Interviewer: The target is PTS lactose/cellobiose transporter subunit IIA from Gammaproteobacteria: MDNSEMEGLLIELITNAGEARSCAMQALYTARENKWQEVDECLRQAKQAVREAHKIQTRLIGMDEGEGKVKVTLITVHAQDHLMNALLCLDLAEEIIVLRKEIAVSQ

The starting nanobody, numbered sequentially along the chain, is: QVQLAESGGGLVQPGGSLRLSCSASGGYSSIDEMGWYRQAPGKQRELVASIRLVRDHSTNYADSVKGRFTISRDNVEKRVYLEMNNLKPEDTAVYYCNAETRFDEYWGQGTQVTVSS

Modelled complex:
């Protein structure tokens, strides 16, 4: 894999991670309005973006072969930071949405 | 790696009932959500019903099956069921079991449901 191809994969990883985080936050905003069907769609989109980003991460892990064959640079670390942040954001968003549903029912 | 196996499909008359079963092996504890999708010839695969296995255990149904289909789970046997009542010809499709983990999505091989007089 050449540098241009690697850079393209990392940009795609960042893009999908950003999409996942954006959709997770939109689910939270939508939940404030009790639009539960729209919340579910936002979460579905976030999860799909996570799966796309993870495919790229898995490809990179496979190419590394556990021996450091993939060169780690600041842009590589930056891409991983975006993915980890998106995963945490999605997990917390789902828990907060459960809480909002429980509050809505109890009122 | 999660492996899914469906059973319970078949031929049934309109108004009849079927019960689909999906067993999960190789990682059941990592599954966040399971469900059933269906695909009729010439149509896109569509969600039929899903059940969350974590958090609040909520269920979701397609509008076309609400009140007729019920999804349920058995964590001991690591199975998910779809009870299909009052079947209609438009329910004819291949039904696929689906499981979602944090990073992956898994599909069964599909089971044919045919509703015909």
């Amino acid at each position: 894999m050449d540098n241009s191809e690697m850079e393209g994969l990392l940009i795609e990883l960042i893009t999908n991670a950003g999409e996942a985080r954006s959709c997770a936050m939109q689910a939270l905003y939508t939940a404030r309005e009790n639009k539960w069907q729209e919340v579910d769609e936002c979460l579905r989109q976030a999860k799909q973006a996570v799966r796309e980003a993870h495919k790229i991460q898995t490809r990179l892990i496979g190419m590394d072969e556990g021996e450091g064959k993939v060169k780690v640079t600041l842009i590589t670390v930056h891409a991983q930071d975006h993915l980890m942040n998106a995963l945490l954001c999605l997990d917390l968003a789902e828990e907060i949405i459960v809480l909002r549903k429980e509050i809505a029912v109890s009122q | 790696q999660v492996q899914l196996a469906e059973s319970g499909g078949g031929l049934v008359q309109p108004g009849g009932s079927l019960r689909l079963s999906c067993s999960a092996s190789g990682g059941y504890s990592s599954i966040d959500e399971m469900g059933w999708y269906r695909q009729a010839p010439g149509k896109q695969r569509e969600l039929v019903a899903s059940i969350r296995l974590v958090r609040d255990h909520s269920t979701n149904y397609a509008d076309s099956v609400k009140g007729r289909f019920t999804i349920s789970r058995d964590n001991v046997e690591k199975r998910v069921y779809l009870e299909m009542n009052n079947l209609k010809p438009e329910d004819t499709a291949v039904y696929y079991c689906n499981a979602e983990t944090r990073f992956d999505e898994y599909w069964g091989q599909g089971t044919q449901v045919t509703v015909s007089s």

Designer: Every structure and outcome here is predicted, not measured.

Interviewer: Does the E100G, T101A mutant show enhanced predicted affinity over the starting design?

Designer: Yes, enhanced, and both mutations stay. In CDR3, position 100 gives up its salt bridge to the target's R51, but the binder's E105 forms one instead, and the previously unengaged position 101 hydrogen-bonds to R51 through its backbone. Smaller side chains may let the loop settle closer.

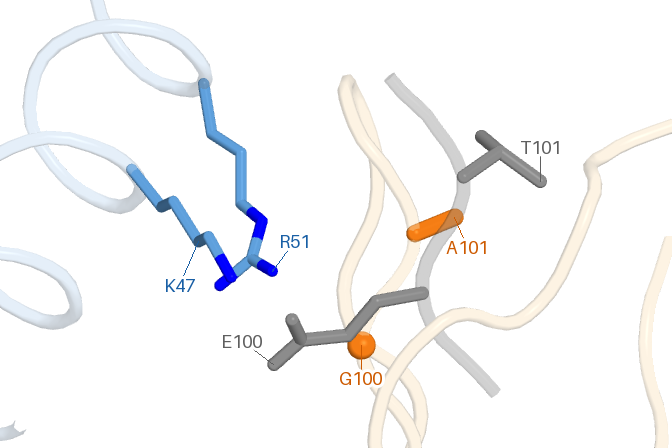
E100G and T101A beside the target's K47 and R51, with old side chains gray, new ones orange and target residues blue. Each close-up shows one of several predicted models, with close polar atoms joined by dashes; a bond that most other predictions lack is treated as absent in the text.

Interviewer: True or false: with R55G, predicted binding falls below the best design so far.

Designer: True, far below, with no reliable docking. In CDR2, R55 lies against the target's E94, E95 and V98, forming salt bridges with both glutamates. Glycine removes a positive charge that this acidic patch seems to need.

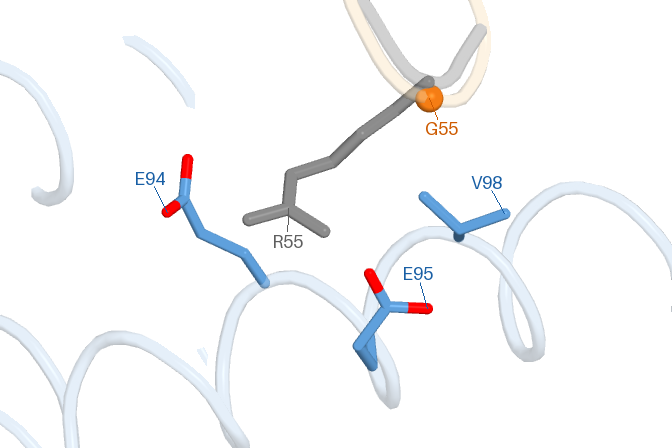
R55G beside the target's E94, E95 and V98.

Interviewer: Is D56W a predicted upgrade or downgrade?

Designer: A large upgrade, and it is carried forward. The aspartate in CDR2 pairs with the target's K101. Tryptophan instead spreads across L43, E94, I97, V98 and K101 and hydrogen-bonds to D40, probably burying a greasy surface that aspartate cannot cover. The binder's E33 and S50 also pick up the target's R44.

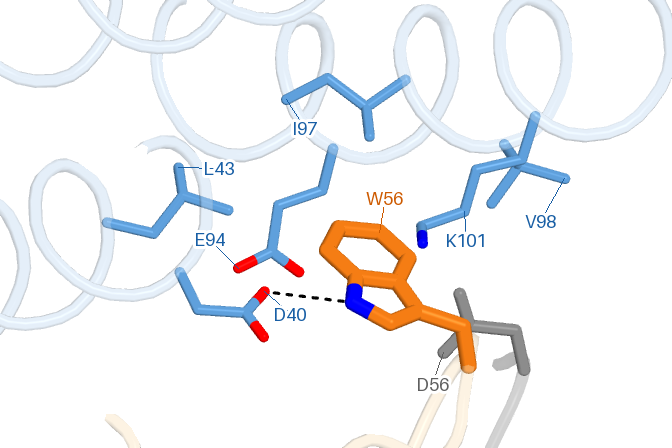
D56W among the target's D40, L43, E94, I97, V98 and K101.

Interviewer: Does E33D with W56F enhance predicted affinity?

Designer: No, it is greatly diminished. Phenylalanine keeps the target's I97, V98 and K101 but loses L43, E94 and the bond to D40, as suits a smaller ring with no donor. In CDR1, the shortened acid switches from the target's R44 to K47. Either change could contribute.

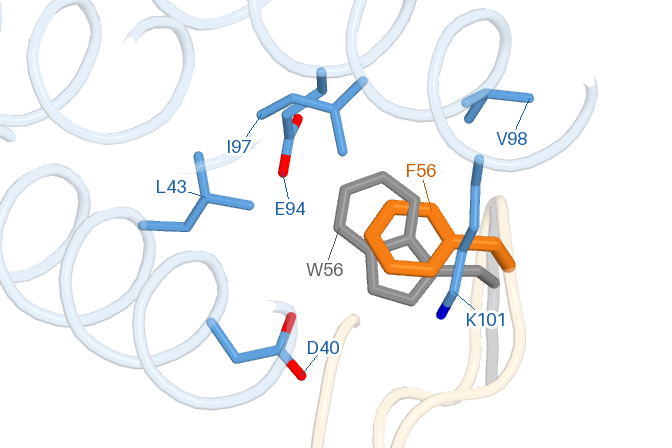
W56F among the target's D40, L43, E94, I97, V98 and K101.

Interviewer: True or false: V54I with W56D weakens modelled binding.

Designer: True, severely. Binder position 54 makes no lasting contact either way. Aspartate regains the salt bridge to the target's K101 and touches V98, but abandons the rest of tryptophan's footprint, the likely cause.

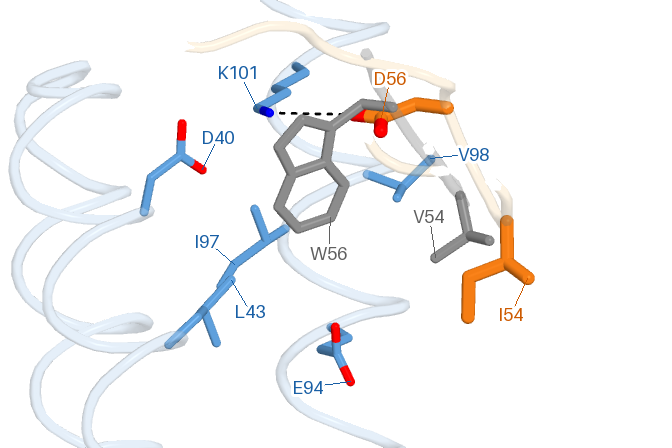
W56D and V54I, with the target's D40, L43, E94, I97, V98 and K101.

Interviewer: Upgrade or downgrade for R102Q?

Designer: A predicted downgrade. This CDR3 arginine forms a salt bridge with the target's D91, whereas neutral glutamine only grazes K47, V50, R51 and L87. The charge pair appears to matter.

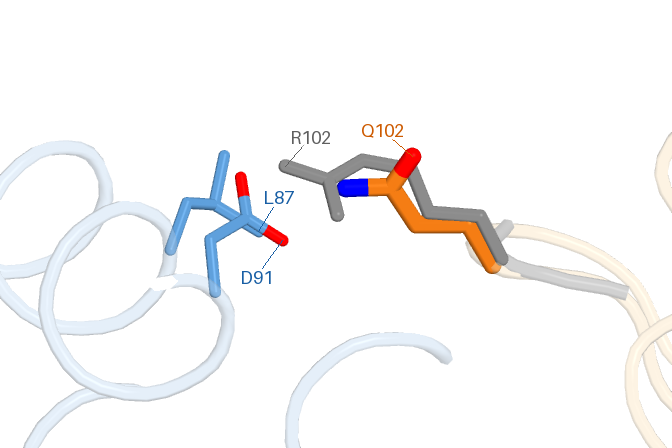
R102Q beside the target's L87 and D91.

Interviewer: Is affinity expected to rise with D32N and F103Y?

Designer: No, it falls sharply. In CDR3, F103 rests on the target's V50, H54 and L87; tyrosine loses L87, perhaps because its hydroxyl fits poorly there. CDR1 position 32 only brushes the target's K47 before and after, but sheds its complementary charge. The binder's E33 and S50 also release R44. The mutations' effects can't be separated.

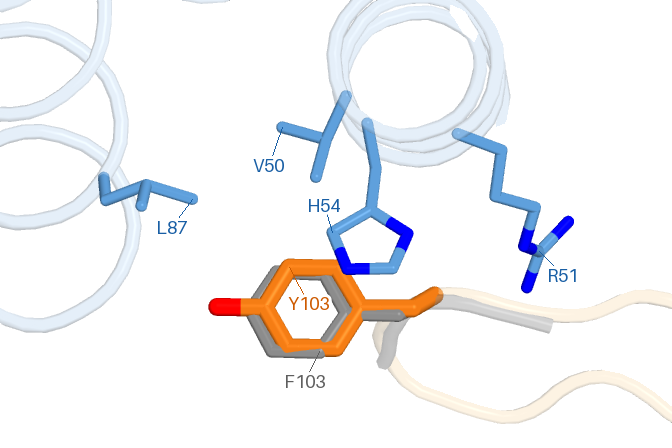
F103Y beside the target's V50, R51, H54 and L87.

Interviewer: True or false: S29K, D32E and R55K together lower predicted affinity.

Designer: False; it rises, and this becomes the best design so far. The longer E32 reaches the target's K47 for a salt bridge. K55 keeps the bridges to E94 and E95, though not arginine's close packing, and position 29 stays unengaged. The new bridge is a plausible reason, but no mutant isolates it.

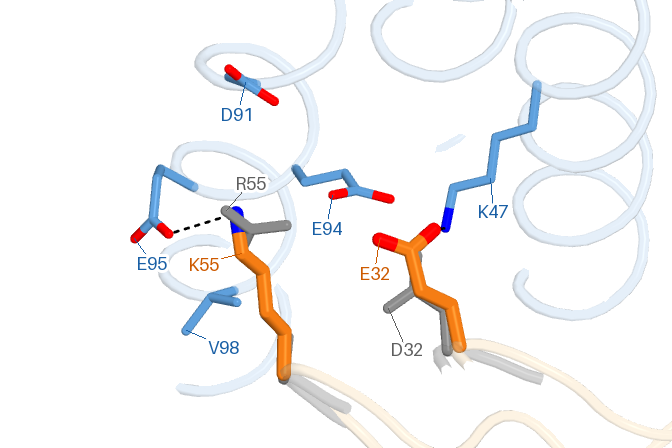
R55K and D32E, with the target's K47, D91, E94, E95 and V98.

Interviewer: Is V54I alone an upgrade or a downgrade?

Designer: Neither; the prediction moves sideways, so valine stays. It has no stable contact, and the slightly larger isoleucine merely skims the target's K47 and E94.

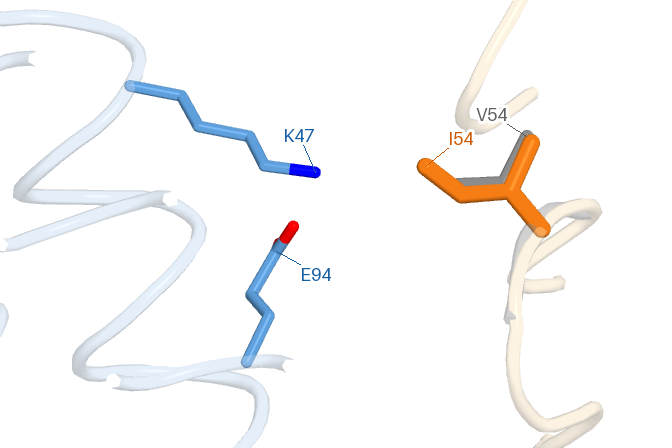
V54I near the target's K47 and E94.

Interviewer: Do R52F, R102E and D104Y enhance computed affinity?

Designer: No, it is far lower, and the binder finds no convincing position. The mutations remove R52's salt bridge to the target's E94, put an acid where R102 pairs with D91, and replace D104, whose backbone bonds to R51. Repulsion from D91 is one possible cause.

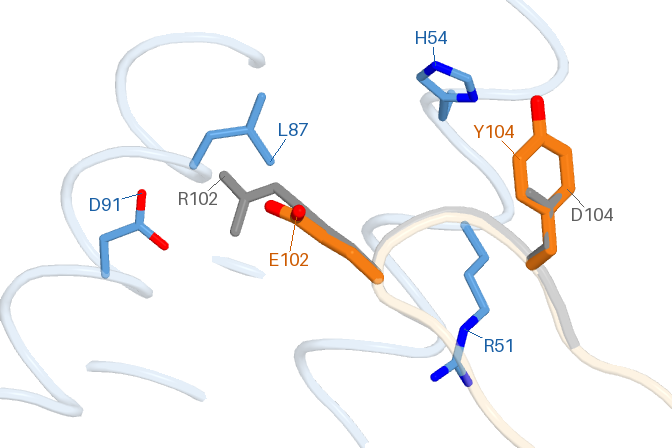
R102E and D104Y laid onto the earlier design's pose, with the target's R51, H54, L87 and D91.

Interviewer: True or false: S30G weakens predicted binding.

Designer: False; it is about equal, and serine stays. Neither residue engages the target from this CDR1 position. A new contact between the binder's L47 and the target's R44 brings no evident gain.

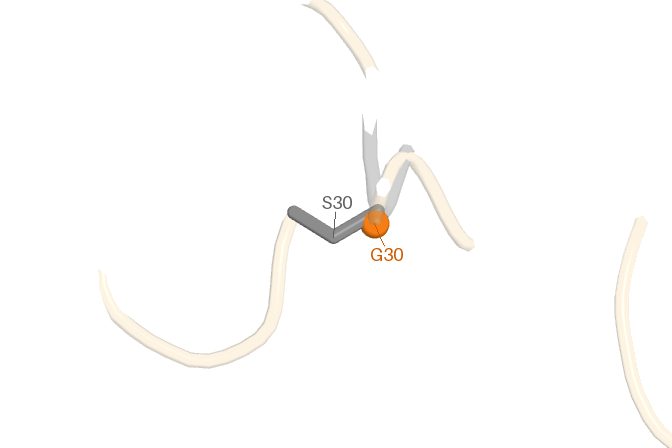
S30G, with no target residue close enough to draw.

Interviewer: Upgrade or downgrade for S30G, V54I and T59I combined?

Designer: Neither, by prediction, so none is kept. Positions 30 and 59 remain unengaged, and I54 just brushes the target's K47 and E94. The binder's E105 gains a salt bridge to R51, while its N60 stops resting against D40.

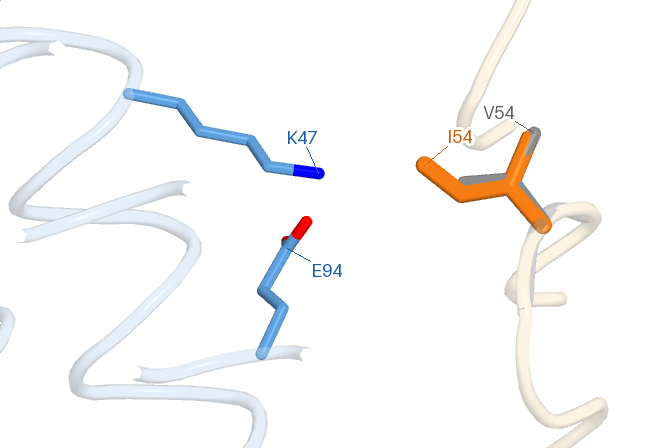
V54I beside the target's K47 and E94.

Interviewer: Is predicted affinity enhanced by E33T, R52K and R102S?

Designer: No, it drops steeply, with no dependable binding arrangement. Threonine and serine remove the charges that pair with the target's R44 and D91, which may explain it. Lysine keeps the charge R52 offers to E94, but its own effect is unknown.

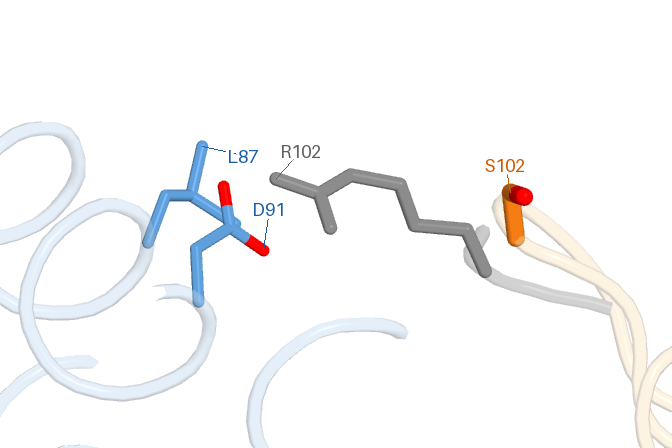
R102S laid onto the earlier design's pose, with the target's L87 and D91.

Interviewer: True or false: Y28F, V54I and T59I reduce modelled affinity.

Designer: False; it holds level, and the best design so far stands. CDR1 position 28 and CDR2 position 59 have no lasting contacts before or after, and I54 stays marginal. Again the binder's E105 gains the target's R51 as N60 loosens against D40.

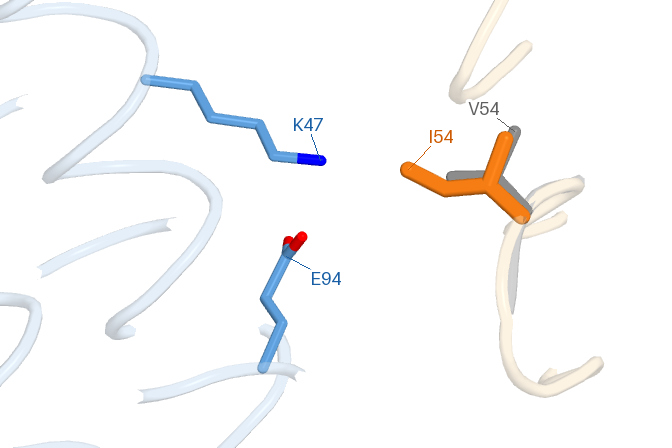
V54I with the target's K47 and E94.

Interviewer: Is E32I with F103L an upgrade or a downgrade?

Designer: A large predicted downgrade. Isoleucine cannot form the salt bridge to the target's K47. Leucine keeps H54 and L87, adding a backbone bond to H54, but loses V50, perhaps for lack of a broad ring. The binder's E33 also swings from R44 to K47 and R51. Both mutations may contribute.

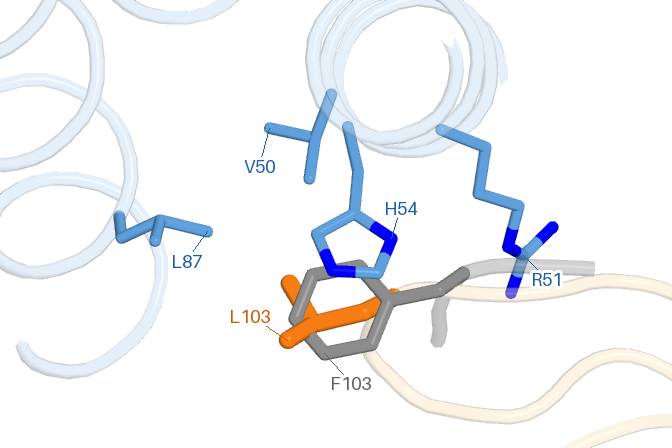
F103L beside the target's V50, R51, H54 and L87.

Interviewer: Do E32Y and W56Y raise expected affinity?

Designer: No, it is diminished. Y32 gives up the salt bridge to the target's K47. Y56 keeps the hydrogen bond to D40 and covers I97, V98 and K101, but misses L43 and E94, so it seems only a partial substitute for tryptophan.

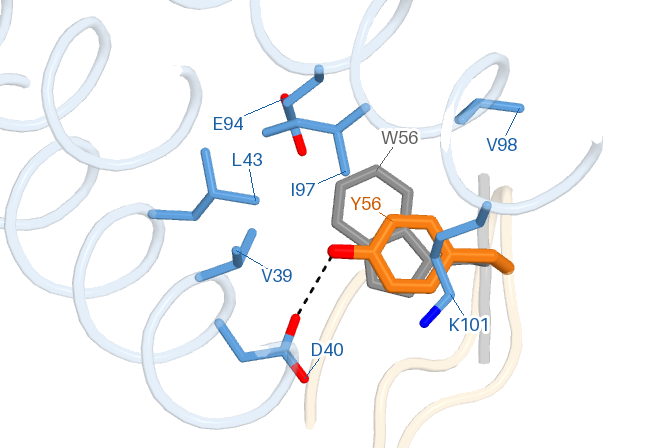
W56Y among the target's V39, D40, L43, E94, I97, V98 and K101.

Interviewer: True or false: V54I with T59I weakens predicted binding.

Designer: False; it is comparable, and neither is kept. I54 again skims the target's K47 and E94, and position 59 stays unengaged. The framework's N60 and Y61 lose contacts with the target's D40 and Q37 at no apparent cost.

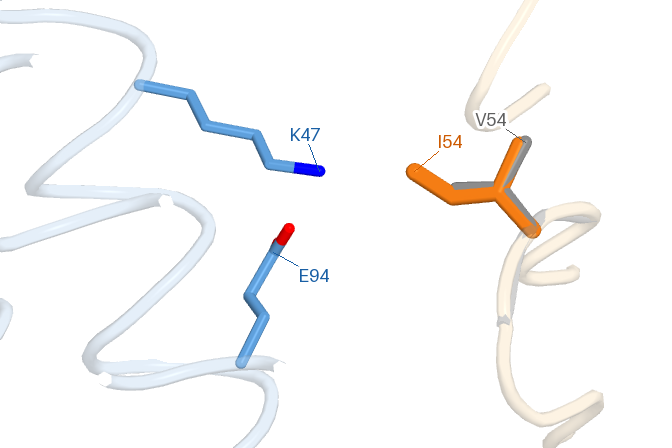
V54I next to the target's K47 and E94.

Interviewer: Which design is best overall?

Designer: The one carrying S29K, D32E, R55K, D56W, E100G and T101A, predicted to bind far better than the start, with a confidently modelled interface: QVQLAESGGGLVQPGGSLRLSCSASGGYKSIEEMGWYRQAPGKQRELVASIRLVKWHSTNYADSVKGRFTISRDNVEKRVYLEMNNLKPEDTAVYYCNAGARFDEYWGQGTQVTVSS

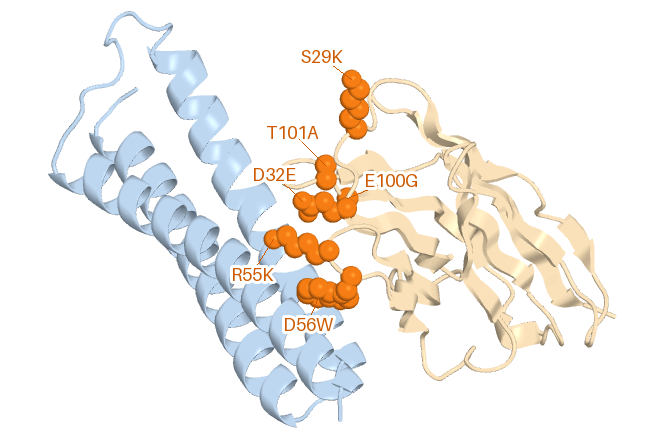
The final complex, with the target pale blue, the binder pale orange and side chains that differ from the start as orange spheres.

Interviewer: What does this target want from a binder?

Designer: The predictions favor large aromatics on two patches of its helices, with matched charges around them. Tryptophan at binder position 56 covers the target's L43, I97 and V98 while bonding to D40. Phenylalanine at 103 spans V50, H54 and L87, although its replacements appear only alongside other mutations.

They also favor positive side chains at 55, facing the target's E94 and E95, and at 102, facing D91, with R52 adding a bridge to E94. Glutamates at 32 and 33 meet the target's K47 and R44, and small residues at 100 and 101 accompany backbone bonding to R51.

Avoid removing those charges or shrinking the tryptophan. The mutations tried at binder positions 28, 30, 54 and 59 offer no predicted gain.